The target is a DUF1801 domain-containing protein from Planctomycetaceae bacterium, and the binder is a nanobody of 120 residues. Every structure and outcome described here was computed; none was measured in the laboratory. Residues in both chains are numbered sequentially from the first one shown, so the nanobody numbers do not follow an antibody numbering scheme.

Target sequence: MPTKKRPVKSAASEQPKRCEHDDSAAVSKYLEETDHPMKSVMESIRSAIVKSDRRITEGIKWNSPSFYLCGWFATMNLRSKESIVLVLHHGAKVKKESRLSETINDPSKLLKWLAADRATITFTSAEDFTKRRKALIAVIKQWADYQFASAQQV

Starting nanobody: QVQLQESGGGSVQAGGSLRLSCVASGSVSSISLEDWYRQAPGKQRELVAGIFSTGIIFYGDFVKGRFTISRDNAKNTVYLQMDSLKPEDTAVYYCAAQTFSRDSTDYFYWGHGTQVTVSS

Backbone model:
């Protein structure tokens, strides 16, 4: 018999596996109001990330479109008008003991690692995004799984 | 629809080993996560281990290296190798599967469970 939810222990011994934070309306409003030349690429990145995994939600964090799964793990850096930098991370503070950089399989070398738990991807055009879309989705799925697995260790 | 069938349970003396299997059938390509849970009499169900289709693995804190989860993609089978078994590992062990696709109306599936009994 199919069920609608993950089997969980009683409320006294378990917390929901998914942290509830979803503010898609705020992200949509942000994108409607932004005057960034690559707005359509921003929407394409957003859609690809959210559609890849139903556990992922979105909102505004650090005054930027950001993605959440039991913690914020990805944020768009929109300072350049010539590119969009997607920052993948594990929250605001760098976790030096993280094994994230050792766990992610990235055969196309999509990621530029900045620390053990954060990396960037720079998209310079719609064509660039389209060419690297599958690699992005593959990395996001692994990052999301790592984020979830880390939350189970708390 | 996904169907899960556990096997490999049984009785063993403390310090022994068992290997549980969970065979998945049906829409198996949609599975994003397979995990094992256990429930002892009078206790709440608890997570034992999980393996994502991406290959990432996690374990419950009580496992402490005694159990190993693995997957044979050709057989659509997830294994739980349980070593150094203790009487407190006595429980019914359940296989579960989840899909993360937004296309599915049902995203969680349970097996029927297999009994593991560890005698002192």

In the modelled starting complex, the second binding loop (CDR2) lay along a helix near the target's C-terminus. Binder Phe52 packed against target Asp145 and Phe148, Ile56 against Thr103, Gln142, Asp145 and Tyr146, and Phe58 against Phe148, Ala149 and Gln152. Between them, binder Thr54 touched target Lys141 and Gln142 and hydrogen-bonded to Asp145.

The long third loop (CDR3) gathered around target Arg54. The backbones of binder Phe100, Ser101 and Ser104 hydrogen-bonded to that arginine, while the side chain of binder Arg102 bonded to the backbone of target Val50. Binder Tyr107 packed on target Lys4 and Arg54. At the edge, binder Phe108 and the framework residue Trp110 met the target's N-terminal segment at Arg6 and Pro7. This design was the first baseline, and each round below was compared with the baseline of its time.

## Round 1: F108T

This substitution replaced an aromatic side chain near the end of CDR3 with a small polar one. Phe108 had packed on target Arg6. The change was predicted to destabilize the complex, so the starting design remained the baseline. The variant's pose was too uncertain for new contacts to be read. A plausible reason is size: threonine offers much less surface to cover the arginine.

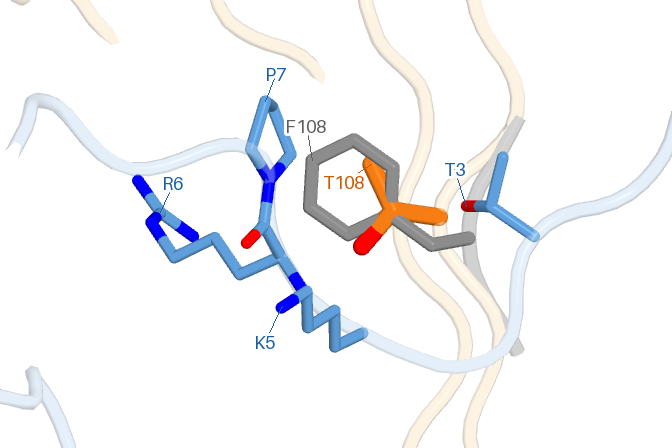
F108T, with the old side chain in gray, the new one in orange and target residues, including Arg6 and Pro7, in blue; the variant is laid onto the starting design's pose. Dashes in these pictures mark polar contacts in a single prediction; the text goes by what most predictions agree on, which may be fewer bonds.

## Round 2: T105D

Position 105 sits in CDR3, where the original threonine had no steady contact with the target. The substitution introduced a negative charge. Predicted affinity was higher, and the T105D design became the baseline. Asp105 made no steady contact either, although the modelled pose shifted. Long-range attraction to the basic residues on this face of the target is possible, but the contacts do not demonstrate it.

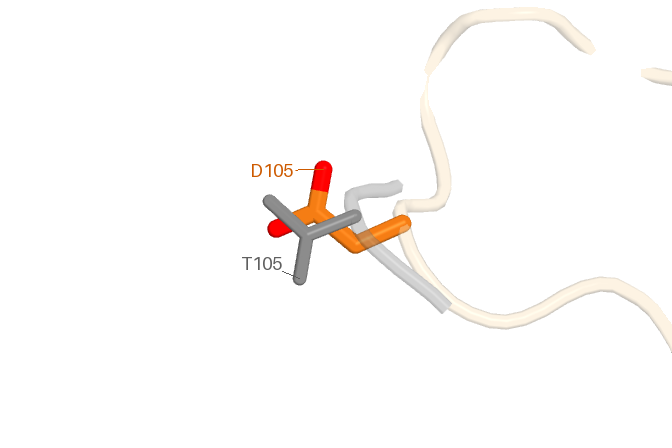
T105D in CDR3, where no target residue is close enough to be drawn.

## Round 3: I56Y

Binder Ile56, in CDR2, packed on target Thr103, Asp145 and Tyr146. The substitution put a larger, aromatic side chain with a hydroxyl group in its place. Predicted affinity was lower, and the baseline stood. No reliable pose emerged, so the fate of those contacts is unknown. The likeliest inference is that tyrosine was too bulky for a space that isoleucine filled.

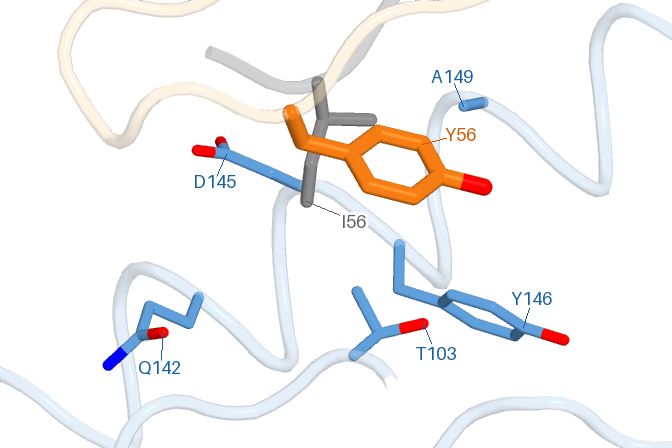
I56Y in CDR2, with target Thr103, Asp145 and Tyr146 among the residues drawn.

## Round 4: Y59F + F108W

Two aromatic residues were exchanged for other aromatics. Tyr59, at the end of CDR2, made only marginal contact with target Gln152 and Gln153, and Phe108 now packed on target Pro7. Together the substitutions were predicted to destabilize the complex severely, and the baseline was kept. The model gave no dependable pose. Tryptophan's extra bulk may have been hard to accommodate, but the pair was not separated, so neither change can be blamed.

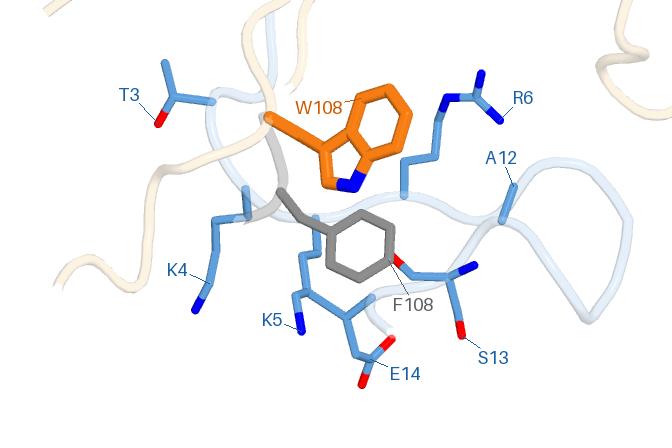
F108W in CDR3, near target Arg6 and Glu14.

## Round 5: S29D

Ser29 lies in the first binding loop (CDR1) and had no steady target contact. The substitution gave it a negative charge. Predicted affinity was essentially unchanged, and the baseline stayed in place. Asp29 also remained free of steady contacts. The pose moved somewhat, and binder Trp110 lost its packing on target Lys5. A position this far from the target would be expected to have little direct influence.

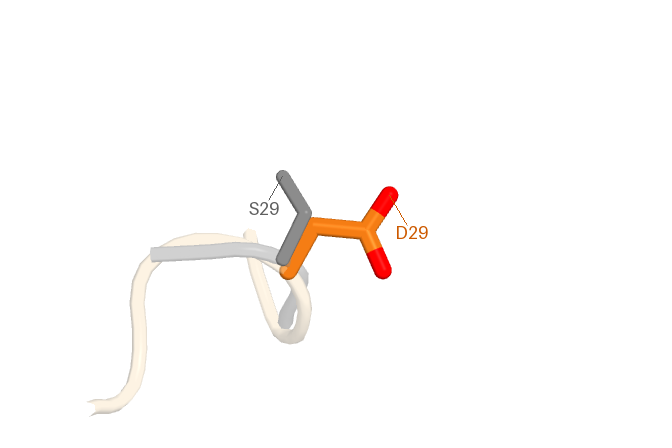
S29D in CDR1, with no target residue close enough to be drawn.

## Round 6: T99N

Thr99 opens the contacting part of CDR3, and its backbone hydrogen-bonded to target Arg54. Asparagine is also polar but carries an amide group. The substitution was predicted to stabilize the complex, and it was carried into a new baseline. The backbone bond to target Arg54 persisted. The pose shifted, and binder Phe108 and Trp110 lost their packing on target Pro7 and Lys5 respectively. These contacts do not explain the gain.

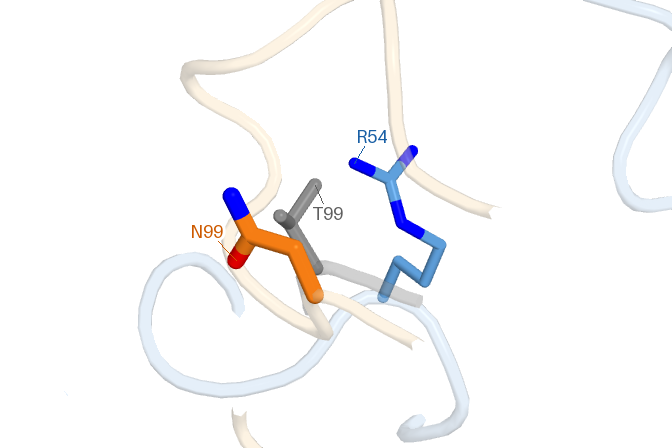
T99N in CDR3, beside target Arg54.

## Round 7: F108E

In the new baseline, binder Phe108 packed on target Glu14. This substitution exchanged its aromatic ring for a negatively charged side chain. The result was a predicted tie, and the baseline did not change. Glu108 packed on target Pro7 instead, while binder Tyr37 gained packing and a hydrogen bond at target Ser10. Moving away from Glu14 fits the repulsion expected between two acids, and the new contacts may have offset the loss of the ring.

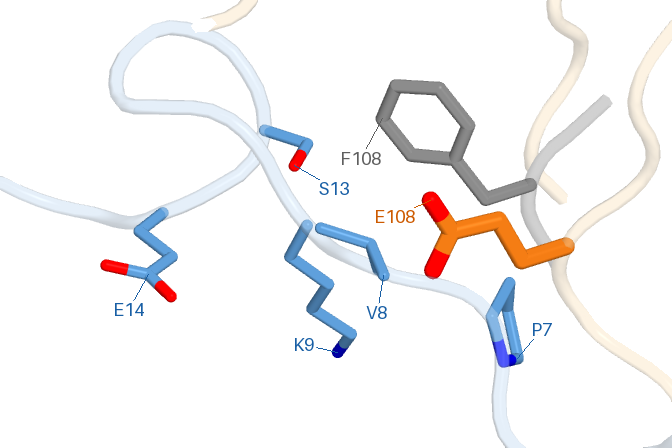
F108E in CDR3, with target Pro7 and Glu14 among the residues drawn.

## Round 8: S101A + F108T

Binder Ser101 reached target Arg54 through its backbone, and Phe108 still packed on target Glu14. Here serine lost its hydroxyl group, and F108T returned in a background that now contained Asp105 and Asn99. The pair was predicted to stabilize the complex and became part of the baseline. Ala101 kept the backbone bond, as expected for a contact that does not use the side chain, while Thr108 made only slight contact with target Arg6. Which substitution helped is unresolved, but the effect of threonine at 108 evidently depended on its surroundings.

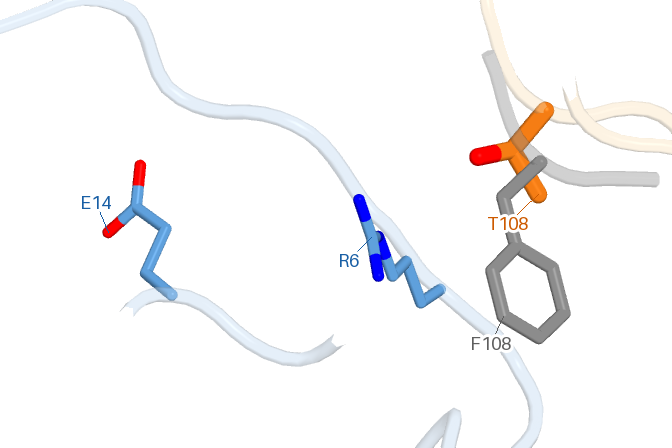
F108T in CDR3, with target Arg6 and Glu14.

## Round 9: F52A

Binder Phe52 packed on target Asp145 and Phe148 from CDR2. Alanine removed nearly all of that side chain. Predicted affinity fell, and the baseline was retained. Ala52 still touched Asp145 but no longer reached Phe148. Elsewhere, binder Leu47 gained packing on target Gln152, while Ile56 lost Thr103. The loss of a large hydrophobic surface against Phe148 is the probable cause.

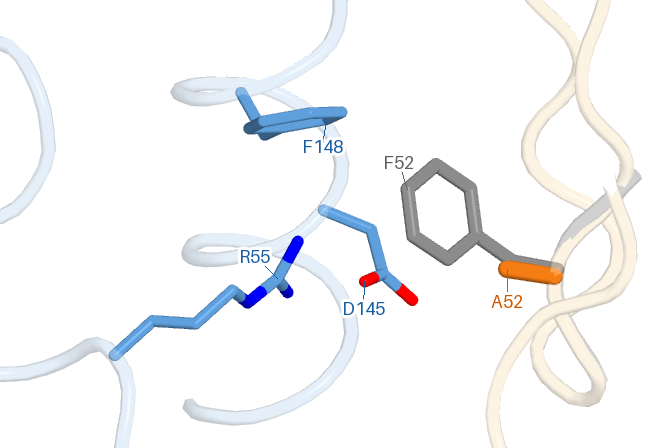
F52A in CDR2, with target Asp145 and Phe148.

## Round 10: R102K

The side chain of binder Arg102 hydrogen-bonded to the backbone of target Val50, Arg54 and Ile56, and packed on Val50, Lys51 and Arg54. Lysine preserved the positive charge. The substitution was predicted to destabilize the complex, leaving the baseline as it was. Lys102 kept the packing and formed a backbone-to-backbone bond with target Lys51, but the side-chain hydrogen bonds disappeared. Lysine has fewer hydrogen-bonding groups than arginine, which probably matters more here than charge alone.

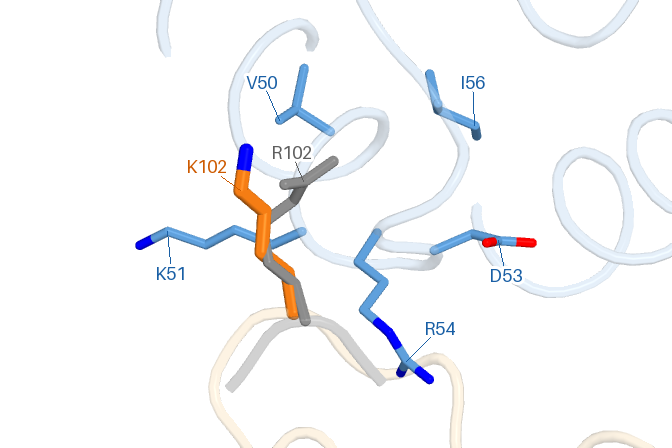
R102K in CDR3, with target Val50, Arg54 and Ile56 among the residues drawn.

## Round 11: R102G + D105T + Y107S

Three CDR3 positions changed together: Arg102 with its bonds to the target backbone, Asp105 without steady contacts, and Tyr107 packed on target Arg54. D105T restored the starting residue. The predicted loss of affinity was large, and the baseline stood. Gly102 kept only a backbone-to-backbone bond with target Lys51, and Thr105 and Ser107 made marginal contact with Arg54. Losing two large side chains is a reasonable explanation, though the separate contributions are unknown.

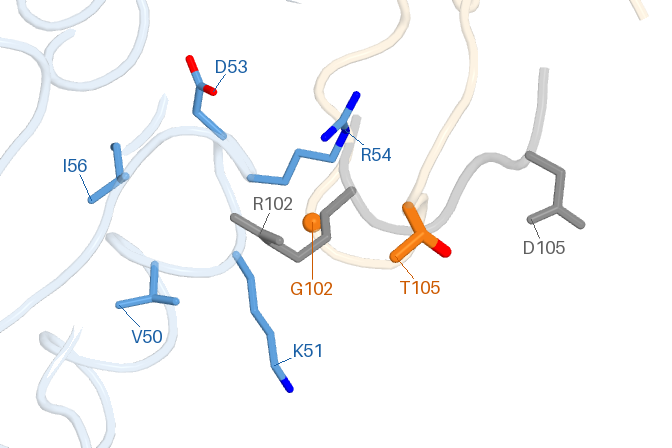
R102G and D105T in CDR3, with target Val50, Lys51 and Arg54 among the residues drawn.

## Round 12: F52W + F100Y

This pair enlarged one aromatic residue and added a hydroxyl group to another. Binder Phe52 packed on target Asp145 and Phe148. Phe100 packed on Asp53 and Arg55 and shared a backbone-to-backbone bond with Arg54. The combination was predicted to be strongly destabilizing, and the baseline was unchanged. With no trustworthy pose, the new contacts remain unknown. Added size or polarity may have disturbed a close fit, but the two effects cannot be separated.

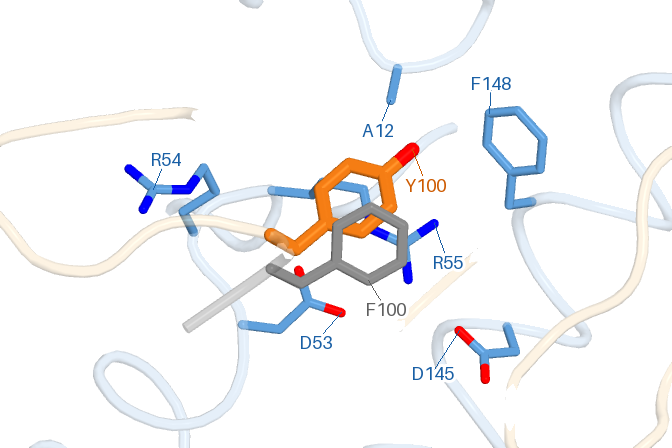
F100Y in CDR3, near target Asp53, Arg54 and Arg55, with the variant laid onto the baseline's pose.

## Round 13: I56L + R102K

R102K was tried again, this time with a change in the shape of the hydrophobic residue at 56. Ile56 packed on target Thr103, Asp145 and Tyr146, and Arg102 held its backbone bonds. Predicted affinity was far lower, so the baseline remained. Leu56 lost Thr103 and gained Ala149. Lys102 packed on Lys51 and Arg54 without the arginine's hydrogen bonds, which is a likely part of the harm, since R102K alone had also been unfavorable. The contribution of leucine was not isolated.

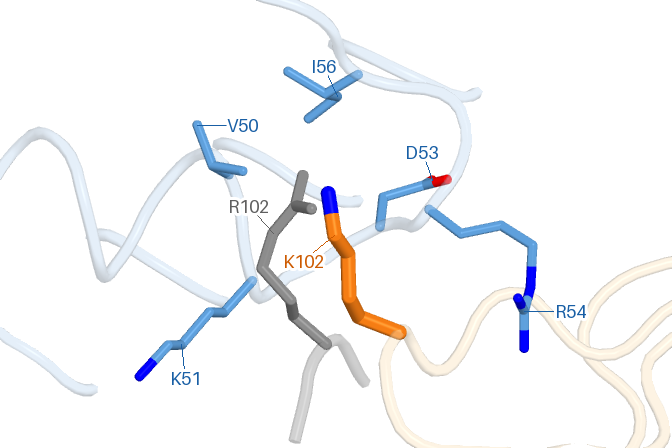
R102K in CDR3, with target Val50, Lys51 and Arg54 among the residues drawn.

## Round 14: D106K

Asp106, in CDR3, had no steady contact with the target. The substitution reversed its charge. It was predicted to stabilize the complex, and the design carrying Lys106 became the baseline. Lys106 stayed clear of the target, the pose shifted, and binder Arg102 lost its bond to the backbone of target Arg54. The contacts offer no explanation. Since a negative charge had been favorable next door at 105, net charge alone is a poor guide to this loop.

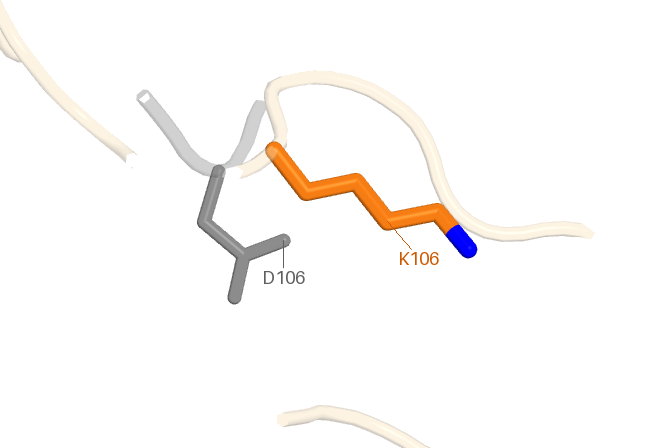
D106K in CDR3, with no target residue close enough to be drawn.

## Round 15: S32D + E34T + T54R

Ser32 and Glu34, both in CDR1, lacked steady target contacts. Thr54, in CDR2, packed on target Lys141, Gln142 and Asp145 and hydrogen-bonded to Asp145. The three substitutions together gave higher predicted affinity and were all carried forward. Asp32 and Thr34 still made no steady contact. Binder Arg54 packed on target Lys141 and formed a salt bridge with Asp145, despite the like charges of target Arg55 and Lys141 nearby, and binder Leu47 gained packing on Gln152. The salt bridge is a sensible candidate for the gain, but no variant tested it alone.

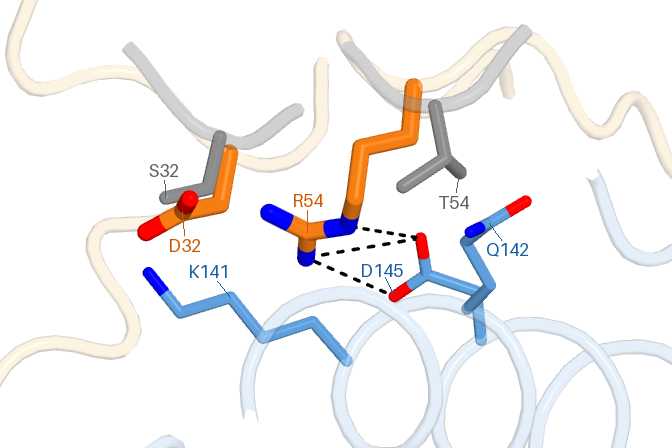
T54R in CDR2 and S32D in CDR1, with target Lys141, Gln142 and Asp145.

## Round 16: F58W

Binder Phe58 packed on target Phe148, Ala149 and Gln152. The substitution installed a larger aromatic side chain at this CDR2 position. It was predicted to destabilize the complex greatly, and the baseline held. Trp58 still packed on Ala149 and Gln152 but lost Phe148 as the pose shifted. The larger ring system probably did not fit where phenylalanine had.

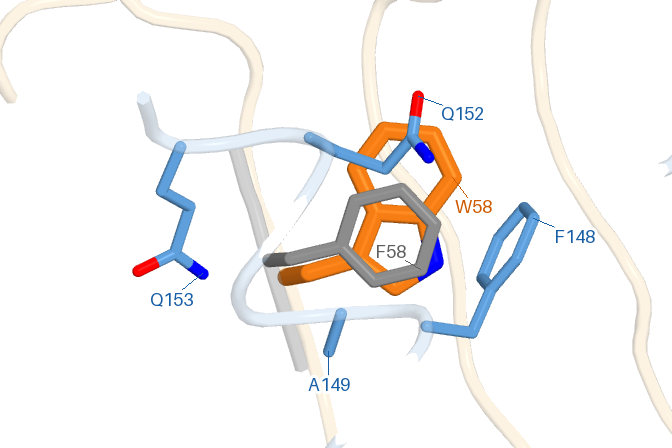
F58W in CDR2, with target Phe148, Ala149 and Gln152 among the residues drawn.

## Round 17: Y107F

Binder Tyr107 packed on target Arg54. Phenylalanine kept the aromatic ring and removed only the hydroxyl group. Predicted affinity was about equal, and the baseline kept its tyrosine. Phe107 packed on the same arginine despite a shift in pose. The ring therefore appears to matter more than the hydroxyl group.

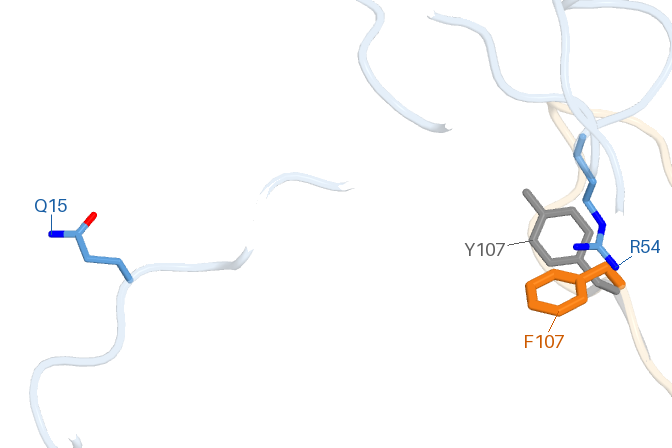
Y107F in CDR3, with target Gln15 and Arg54.

## Round 18: R54F + F100L + Y107I

These substitutions replaced one charged and two aromatic side chains with hydrophobic ones. Binder Arg54 had its salt bridge to target Asp145, Phe100 packed on Asp53 and Arg55, and Tyr107 packed on target Arg54. The set was predicted to destabilize the complex severely, so the baseline was not replaced. No dependable pose was obtained. Loss of the salt bridge and of two aromatic rings could account for the result, but the shares cannot be assigned.

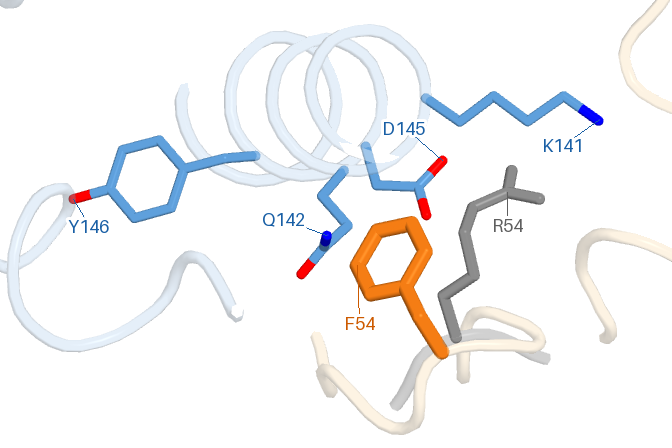
R54F in CDR2, with target Lys141 and Asp145 among the residues drawn; the variant is laid onto the baseline's pose.

## The final design

The best design overall was the baseline set in round 15. It combined T105D, T99N, S101A + F108T, D106K and S32D + E34T + T54R, and its predicted affinity was far higher than that of the starting nanobody.

Final nanobody: QVQLQESGGGSVQAGGSLRLSCVASGSVSSIDLTDWYRQAPGKQRELVAGIFSRGIIFYGDFVKGRFTISRDNAKNTVYLQMDSLKPEDTAVYYCAAQNFARDSDKYTYWGHGTQVTVSS

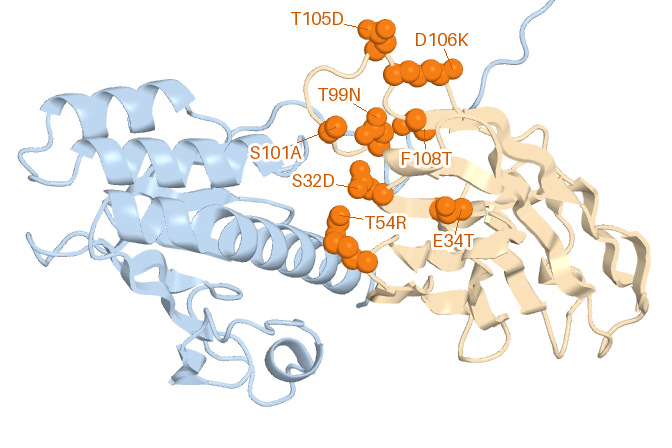
The whole final complex, with the target in pale blue, the binder in pale orange and the side chains that differ from the start as orange spheres.

## What this target favors in a binder

The predictions favor a CDR2 that lays fitted hydrophobic side chains along the target's C-terminal helix. Phenylalanine suits position 58, where tryptophan alone was strongly unfavorable. It also suits 52, where alanine was too small; tryptophan there failed only alongside F100Y. Isoleucine is preferred at 56 over tyrosine, while leucine was tried only with R102K. At 54, between these residues, arginine can pair with target Asp145, though its benefit came as part of a group.

In CDR3, the predictions favor arginine at 102, whose side chain bonds to the target's backbone around Val50 and Ile56. Lysine keeps the charge but not those bonds. Position 107 seems to want an aromatic ring against target Arg54, with or without a hydroxyl group; serine and isoleucine appeared only in unfavorable combinations. Phe100 is best left alone for now, because its replacements were never tested singly.

Other positions call for caution. Asn99, Asp105 and Lys106 each helped on their own, yet the contacts do not say why. Position 108 depended on its background: threonine was unfavorable at first, then part of a favorable pair. Overall, the predictions advise against enlarging the fitted CDR2 residues, trimming Phe52, or giving up the hydrogen bonds of Arg102.